Side-chain changes in a minibinder against a Pyricularia 3CxxC-type domain-containing protein

Our target is a 3CxxC-type domain-containing protein from Pyricularia: MFPLLHPQIVDAVGKDICPAWENNAQQDGPCTNDYDTNVSGEFRCSNRACSKVWGSGLVAIRIMAFDDNRYNAIVYNQHCKKCNSLGIMKLDEARYVERVSYRLKKWAGVRQETPLYQAKSSPPHMDKLCEGCIQGHCRQGKRDDLISGFQNLAFS

Our starting design is a minibinder of 68 residues: SSEERDRSIFSKLEDELQYSVEMGDEKGARRVARIIQRFIDRLEGTDPELAREFRRQFKEDFPRYFHQ

Co-folded model of the target and the binder:
Amino acid sequence: MFPLLHPQIVDAVGKDICPAWENNAQQDGPCTNDYDTNVSGEFRCSNRACSKVWGSGLVAIRIMAFDDNRYNAIVYNQHCKKCNSLGIMKLDEARYVERVSYRLKKWAGVRQETPLYQAKSSPPHMDKLCEGCIQGHCRQGKRDDLISGFQNLAFS
Amino acid sequence: SSEERDRSIFSKLEDELQYSVEMGDEKGARRVARIIQRFIDRLEGTDPELAREFRRQFKEDFPRYFHQ
């Protein structure tokens, strides 16, 4: 969690809403809405014997809404593919602020143009190394199943 | 409640479209947009007021992927 980025979120949403950071968010606790997407970061392996470094454009994030314009965001860690140790994350803070603020504004009904994002060129996403996939909050690992499930629900 | 289910499905479909856009996945975005349109078209037969609401919202949220 990155509660110290809350001032930048407030600046990014501007006058449209007054968001408040929810300190007591639970992984499986109630929320009024959520959205799973990706942010970016660099990782260093926590195993000093390994010391691998890797970048990811597919860092899993869960953005959660609560009552009274309260929010939280969980940024999920990744494991080293060489030794399976947890990474030490250096978050891309600008990407985090953009994803979270866009989503908060969308939930508040603030009109925004849908941005034109460039196609991501990223290494293959490895579900077993992604804590977001392990916790069930990563679209990368389940996207085809989700789309097929929505087709079944939408027409049943 | 069928309206609650339909609102949940529509919201989740819009989230899948938004995610496709965030990834720059134009092919995936067009696939999800077609699913949204078919969902709305079929809803027209059972709940035309809700279908009109969803059609308006889809057009506002994703004008690039809204047709007719």

The site spans a target strand around Tyr35, a helix bearing Arg99 and Lys106, a loop from Arg111 to Lys120, and a helical stretch from Arg139 to Phe155. The binder's first helix reaches across all of these, its second lies along the helical stretch, and the end of its third meets the loop. All the structures and binding outcomes we will discuss are computed rather than measured. Each design is made from the current lead, initially the starting sequence, and replaces it only by outperforming it.

We begin with V21Y, in the first helix, which underperforms badly in silico. The valine rests against target Thr114 and Tyr117, and tyrosine adds Leu116. Next door, however, binder Glu22 loses its hydrogen bond and packing with target Tyr35, so the larger ring may disturb its neighbour's fit.

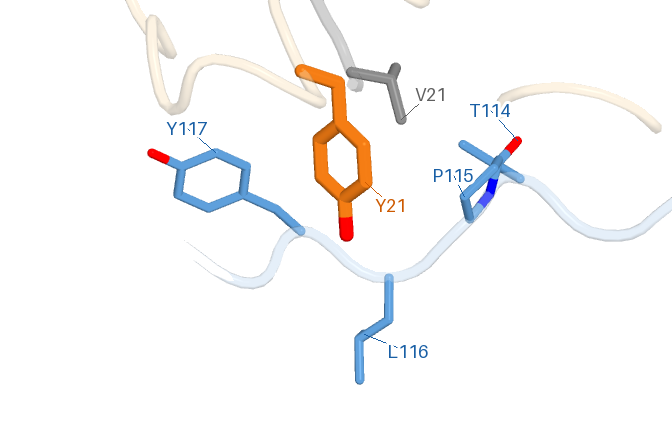
V21Y, with the old side chain in gray, the new one in orange, and target Thr114 to Tyr117 in blue. These views use one predicted model apiece and draw its polar contacts as dashes; some don't hold up in repeat predictions, and the text doesn't count them.

E14Y/Q18Y, on the same helix, is expected to make little difference. Binder Tyr14 finds no steady partner, while position 18 keeps target Tyr102 and trades Tyr35 for Lys106 and Pro115. This looks like an even exchange, and we keep the starting design.

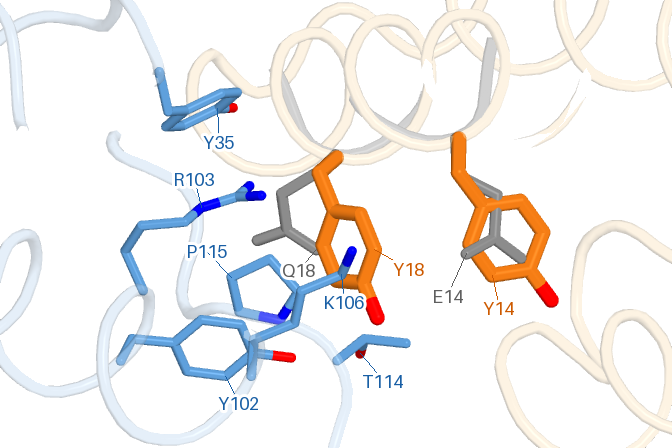
E14Y/Q18Y with target Tyr35, Tyr102, Lys106 and Pro115.

Further along that helix, V21S/E22P is expected to hurt severely. The original glutamate forms hydrogen bonds with target Tyr35 and Thr37 and a salt bridge with Arg99. The variant cannot be placed reliably on the target, so we can only reason from chemistry: proline cannot make those bonds and disrupts helices, and serine offers less nonpolar surface than valine.

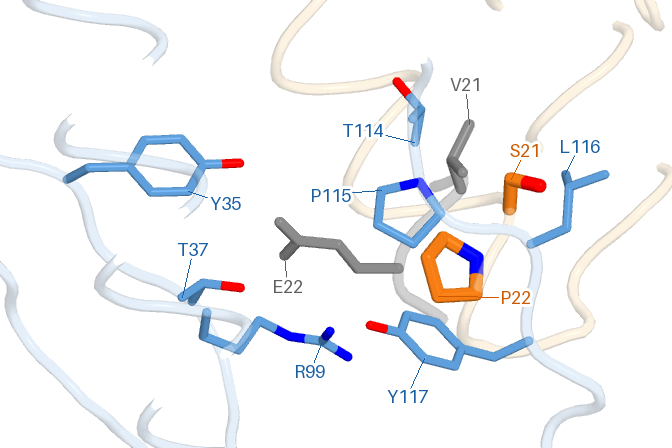
V21S/E22P with target Tyr35, Thr37, Arg99 and Tyr117.

R5M/F62L changes the first helix and the loop after the third, and it underperforms by a wide margin in silico. Binder Arg5 has a hydrogen bond to target Ser156, and binder Phe62 leans on target Thr114. Neither replacement holds a steady contact, so either could be responsible.

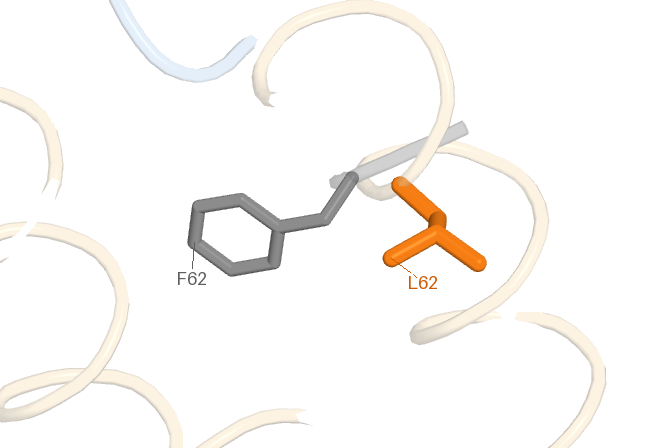
F62L, with the old binder laid onto the new pose and no target residue near enough to draw.

K12A/D61E, in the first and third helices, is expected to help. Alanine still touches target Phe150. The longer acid at binder position 61 keeps a backbone link to target Thr114 and gains a salt bridge with Lys106, while binder Glu16 picks up target Arg143 and Ile147. Better charge pairing is a plausible reason, though we cannot separate the two substitutions. Both go into the current lead.

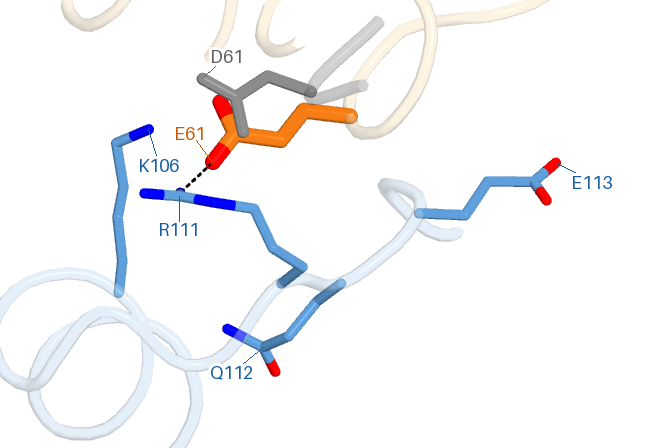
D61E with target Lys106, Arg111, Gln112 and Glu113.

In the second helix, V32A/I35L comes out level with the current lead in silico. Alanine gives up valine's contact with target Ile147, and leucine meets target Phe150 and Gln151 just as isoleucine does. This patch seems to tolerate modest repacking.

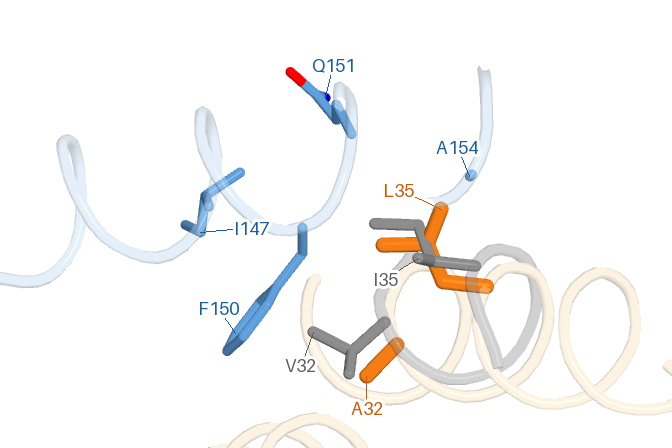
V32A/I35L with target Ile147, Phe150 and Gln151.

Back in the first helix, A12L/Y19F is expected neither to help nor to hurt. Leucine, like alanine, touches target Phe150. Removing the hydroxyl from binder Tyr19 costs hydrogen bonds to target Asn38 and Gln140, but the ring stays against Thr37 and Arg139, which suggests that the hydroxyl is dispensable.

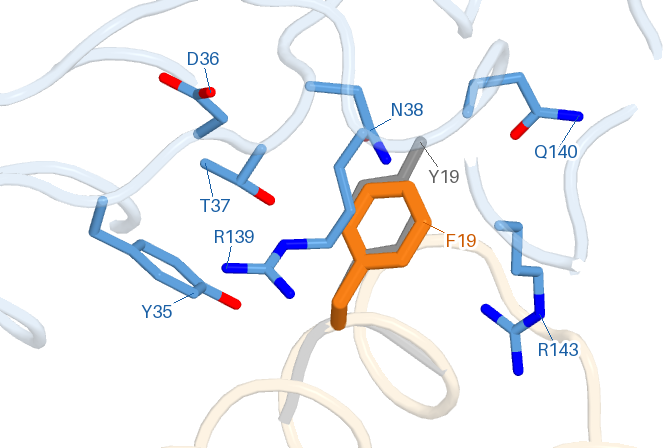
Y19F with target Thr37, Asn38, Arg139 and Gln140.

With P63A/R64Y, in the binder's tail, the design greatly underperforms in silico. The proline lies against target Glu113, and the arginine touches target Leu116 and bonds to the backbone of Thr114 and Pro115. Neither new residue keeps a steady hold. Losing proline's stiffness, arginine's hydrogen bonds or both may loosen the tail.

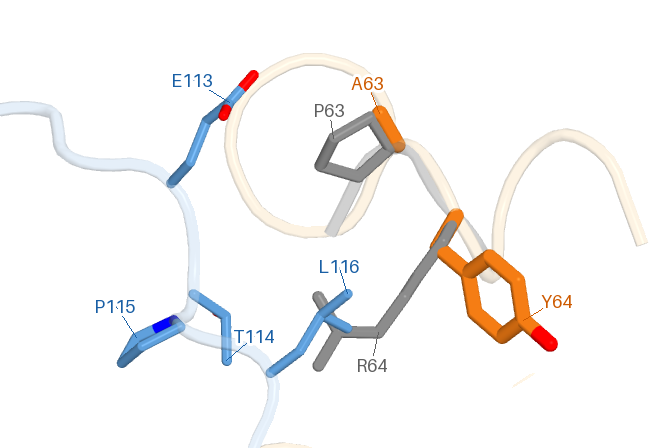
P63A/R64Y with target Glu113 to Leu116.

R42K, in the second helix, leaves predicted binding about where it is. Lysine, also long and positive, preserves the hydrogen bond to the backbone of target Ser156. The current lead keeps its arginine.

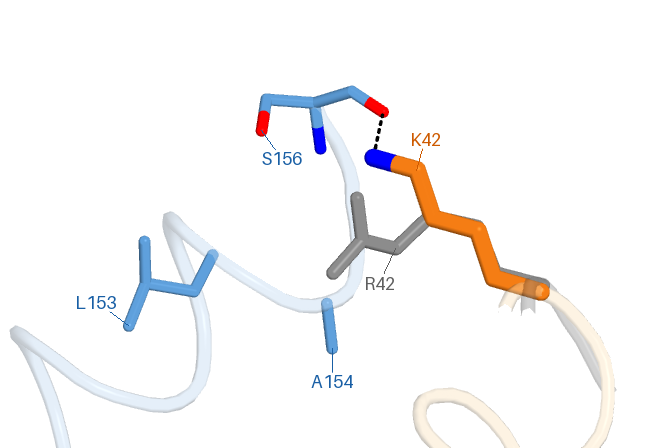
R42K with target Leu153, Ala154 and Ser156.

The first-helix pair L13M/Q18T is expected to hurt. Methionine takes over leucine's contact with target Phe150, but threonine only grazes target Tyr102, where glutamine sits snugly. A short, branched residue has less reach and suits a helix less well, so we may suspect the threonine, although it is not tested alone.

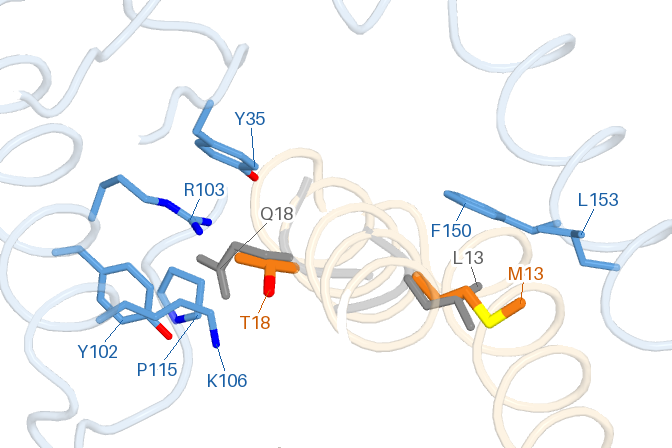
L13M/Q18T with target Tyr35, Tyr102 and Phe150.

F62Y, in the tail, outperforms the current lead in silico and is carried forward. Both rings rest on target Thr114, and the added hydroxyl shows no hydrogen bond to the target. Elsewhere, contacts are both gained and lost. The credit belongs to this one substitution, but the contacts do not explain it.

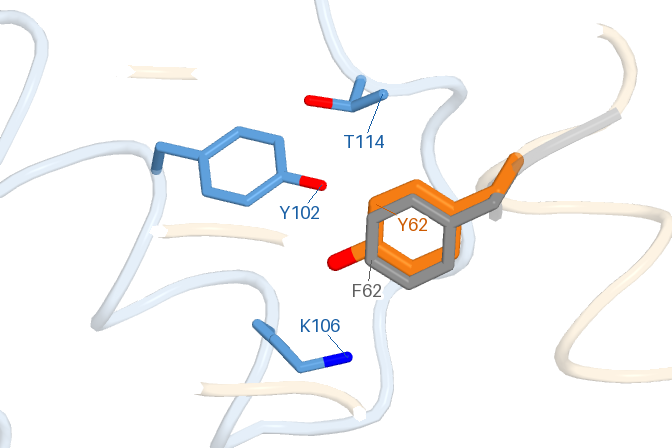
F62Y with target Tyr102, Lys106 and Thr114.

For E60T, in the third helix, the prediction is essentially unchanged. Glutamate and threonine both merely brush target Arg111, Gln112 and Glu113, so there seems little here to lose.

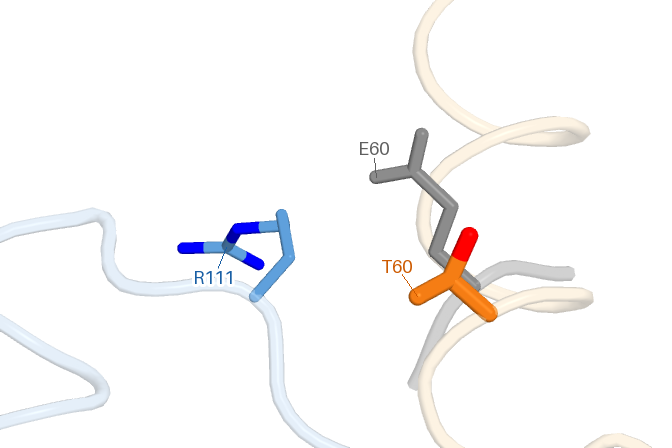
E60T with target Arg111.

E60S/E61L, in the same turn, is expected to hurt a great deal. Serine gains a hydrogen bond to target Arg111, and leucine retains the backbone link to target Thr114. What disappears is the pairing of binder Glu61 with target Lys106 and Arg111. A nonpolar side chain beside those positive charges is the likely trouble.

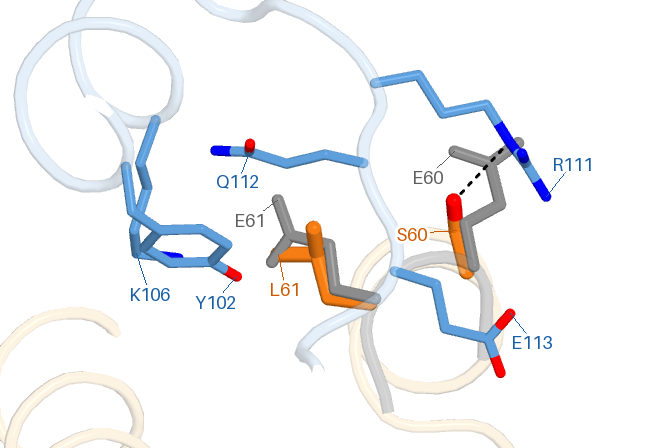
E60S/E61L with target Tyr102, Lys106 and Arg111.

Earlier in the third helix, R56Q roughly ties with the current lead in silico. The arginine has no steady partner, and glutamine only skims target Arg111. Binder Glu60 gains a salt bridge to that same residue, without evident benefit.

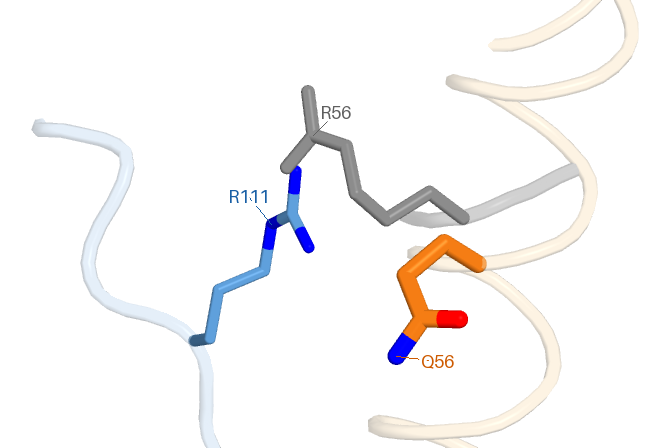
R56Q with target Arg111.

R42K returns, now alongside binder Tyr62, and is again expected to be neutral. Lysine loses arginine's packing against target Phe155 but keeps the bond to the Ser156 backbone. Either basic residue appears to serve.

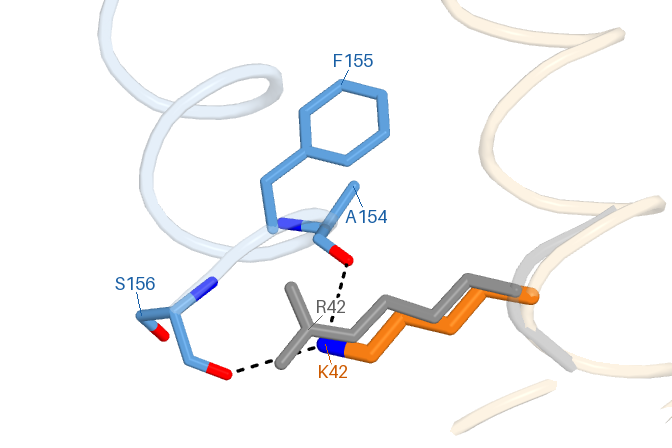
R42K with target Ala154, Phe155 and Ser156.

D15Y/E22Q removes two acids from the first helix and underperforms sharply in silico. Tyrosine still touches target Tyr35 but cannot replace aspartate's salt bridge to Arg103. Glutamine keeps the hydrogen bond to target Thr37 while losing Tyr35 and the salt bridge to Arg99. Charge probably matters here, though we cannot say which acid matters more.

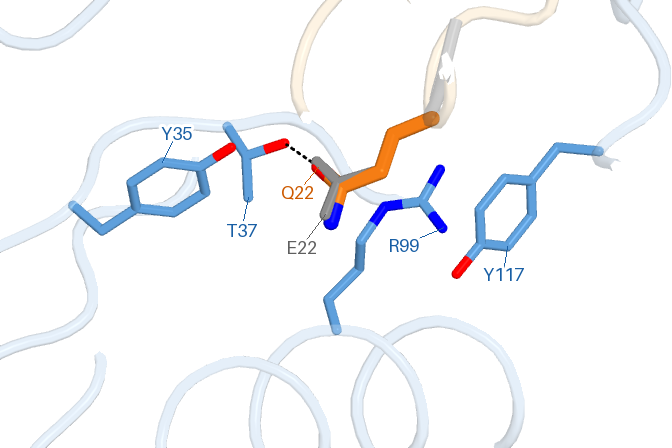
E22Q with target Tyr35, Thr37, Arg99 and Tyr117.

E14R/Y62L, in the first helix and tail, is expected to hurt heavily, and it yields no trustworthy model of the complex. In the current lead, binder Glu14 pairs with target Lys106, and binder Tyr62 rests on target Thr114. Arginine might repel that lysine, and leucine again removes the aromatic ring.

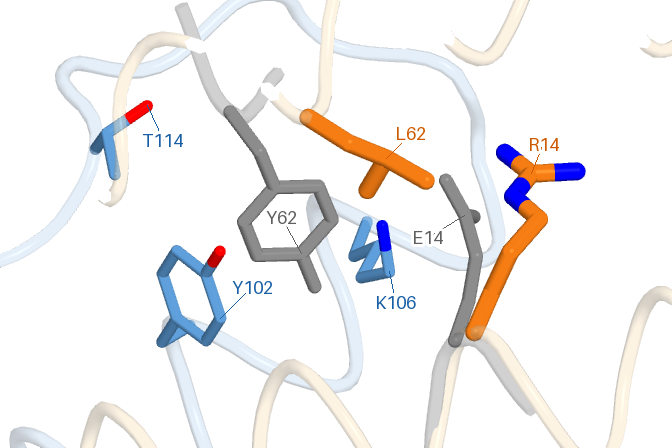
E14R/Y62L with target Tyr102, Lys106 and Thr114.

L13M/E14D, in the first helix, outperforms the current lead in silico and replaces it. Methionine keeps the contact with target Phe150, and aspartate keeps the salt bridge to target Lys106. Binder Ile9, Tyr19 and Ile35 gain packing on target Leu153, Gln140 and Phe150 respectively, while binder Gln18 and Phe39 each lose a contact. The helix may settle more favorably, but neither substitution can claim that alone.

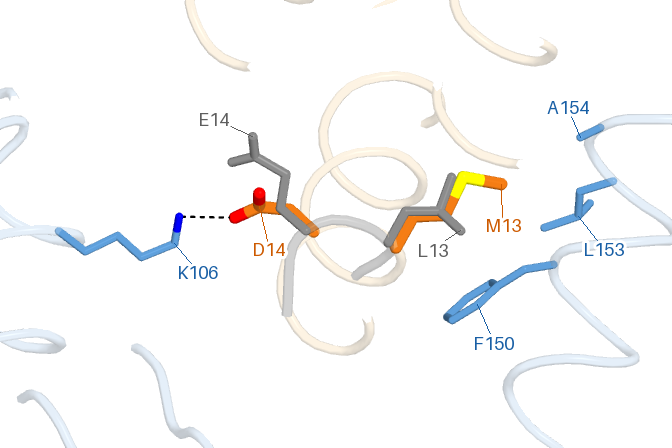
L13M/E14D with target Lys106, Phe150 and Leu153.

The best design overall carries K12A/L13M/E14D/D61E/F62Y and far outperforms the start in silico: SSEERDRSIFSAMDDELQYSVEMGDEKGARRVARIIQRFIDRLEGTDPELAREFRRQFKEEYPRYFHQ

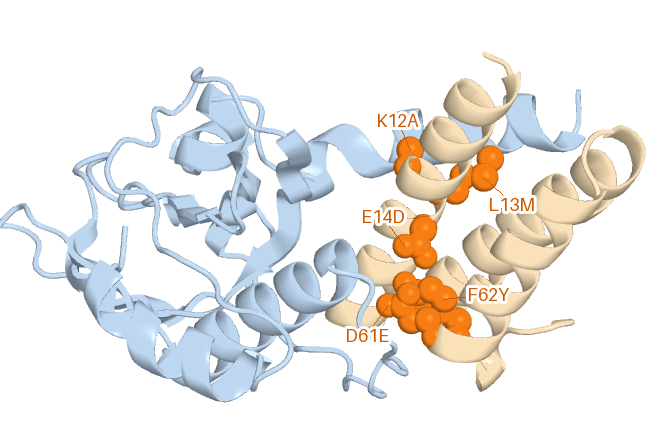
The final complex, with the target in pale blue, the binder in pale orange, and side chains that differ from the start as orange spheres.

So what does this target want? The predictions favor acids facing its basic residues: binder Asp14 and Glu61 at target Lys106, binder Asp15 at target Arg103, and binder Glu22 at target Arg99. Binder Glu16 and Asp25 also pair with target Arg143, though neither is varied. Around target Phe150, the favored design offers nonpolar side chains at binder positions 12, 13 and 35. Along the target's loop, the predictions favor a compact valine at binder position 21, an aromatic ring at 62, preferably tyrosine, and proline and arginine at 63 and 64.

There appears to be some freedom at binder positions 32, 42, 56 and 60, and either tyrosine or phenylalanine serves at 19. The predictions argue against a bulky ring at 21 and, with the caution that these come from paired substitutions, against a positive charge at 14, threonine at 18, leucine at 62, and giving up the acids at 15, 22 and 61.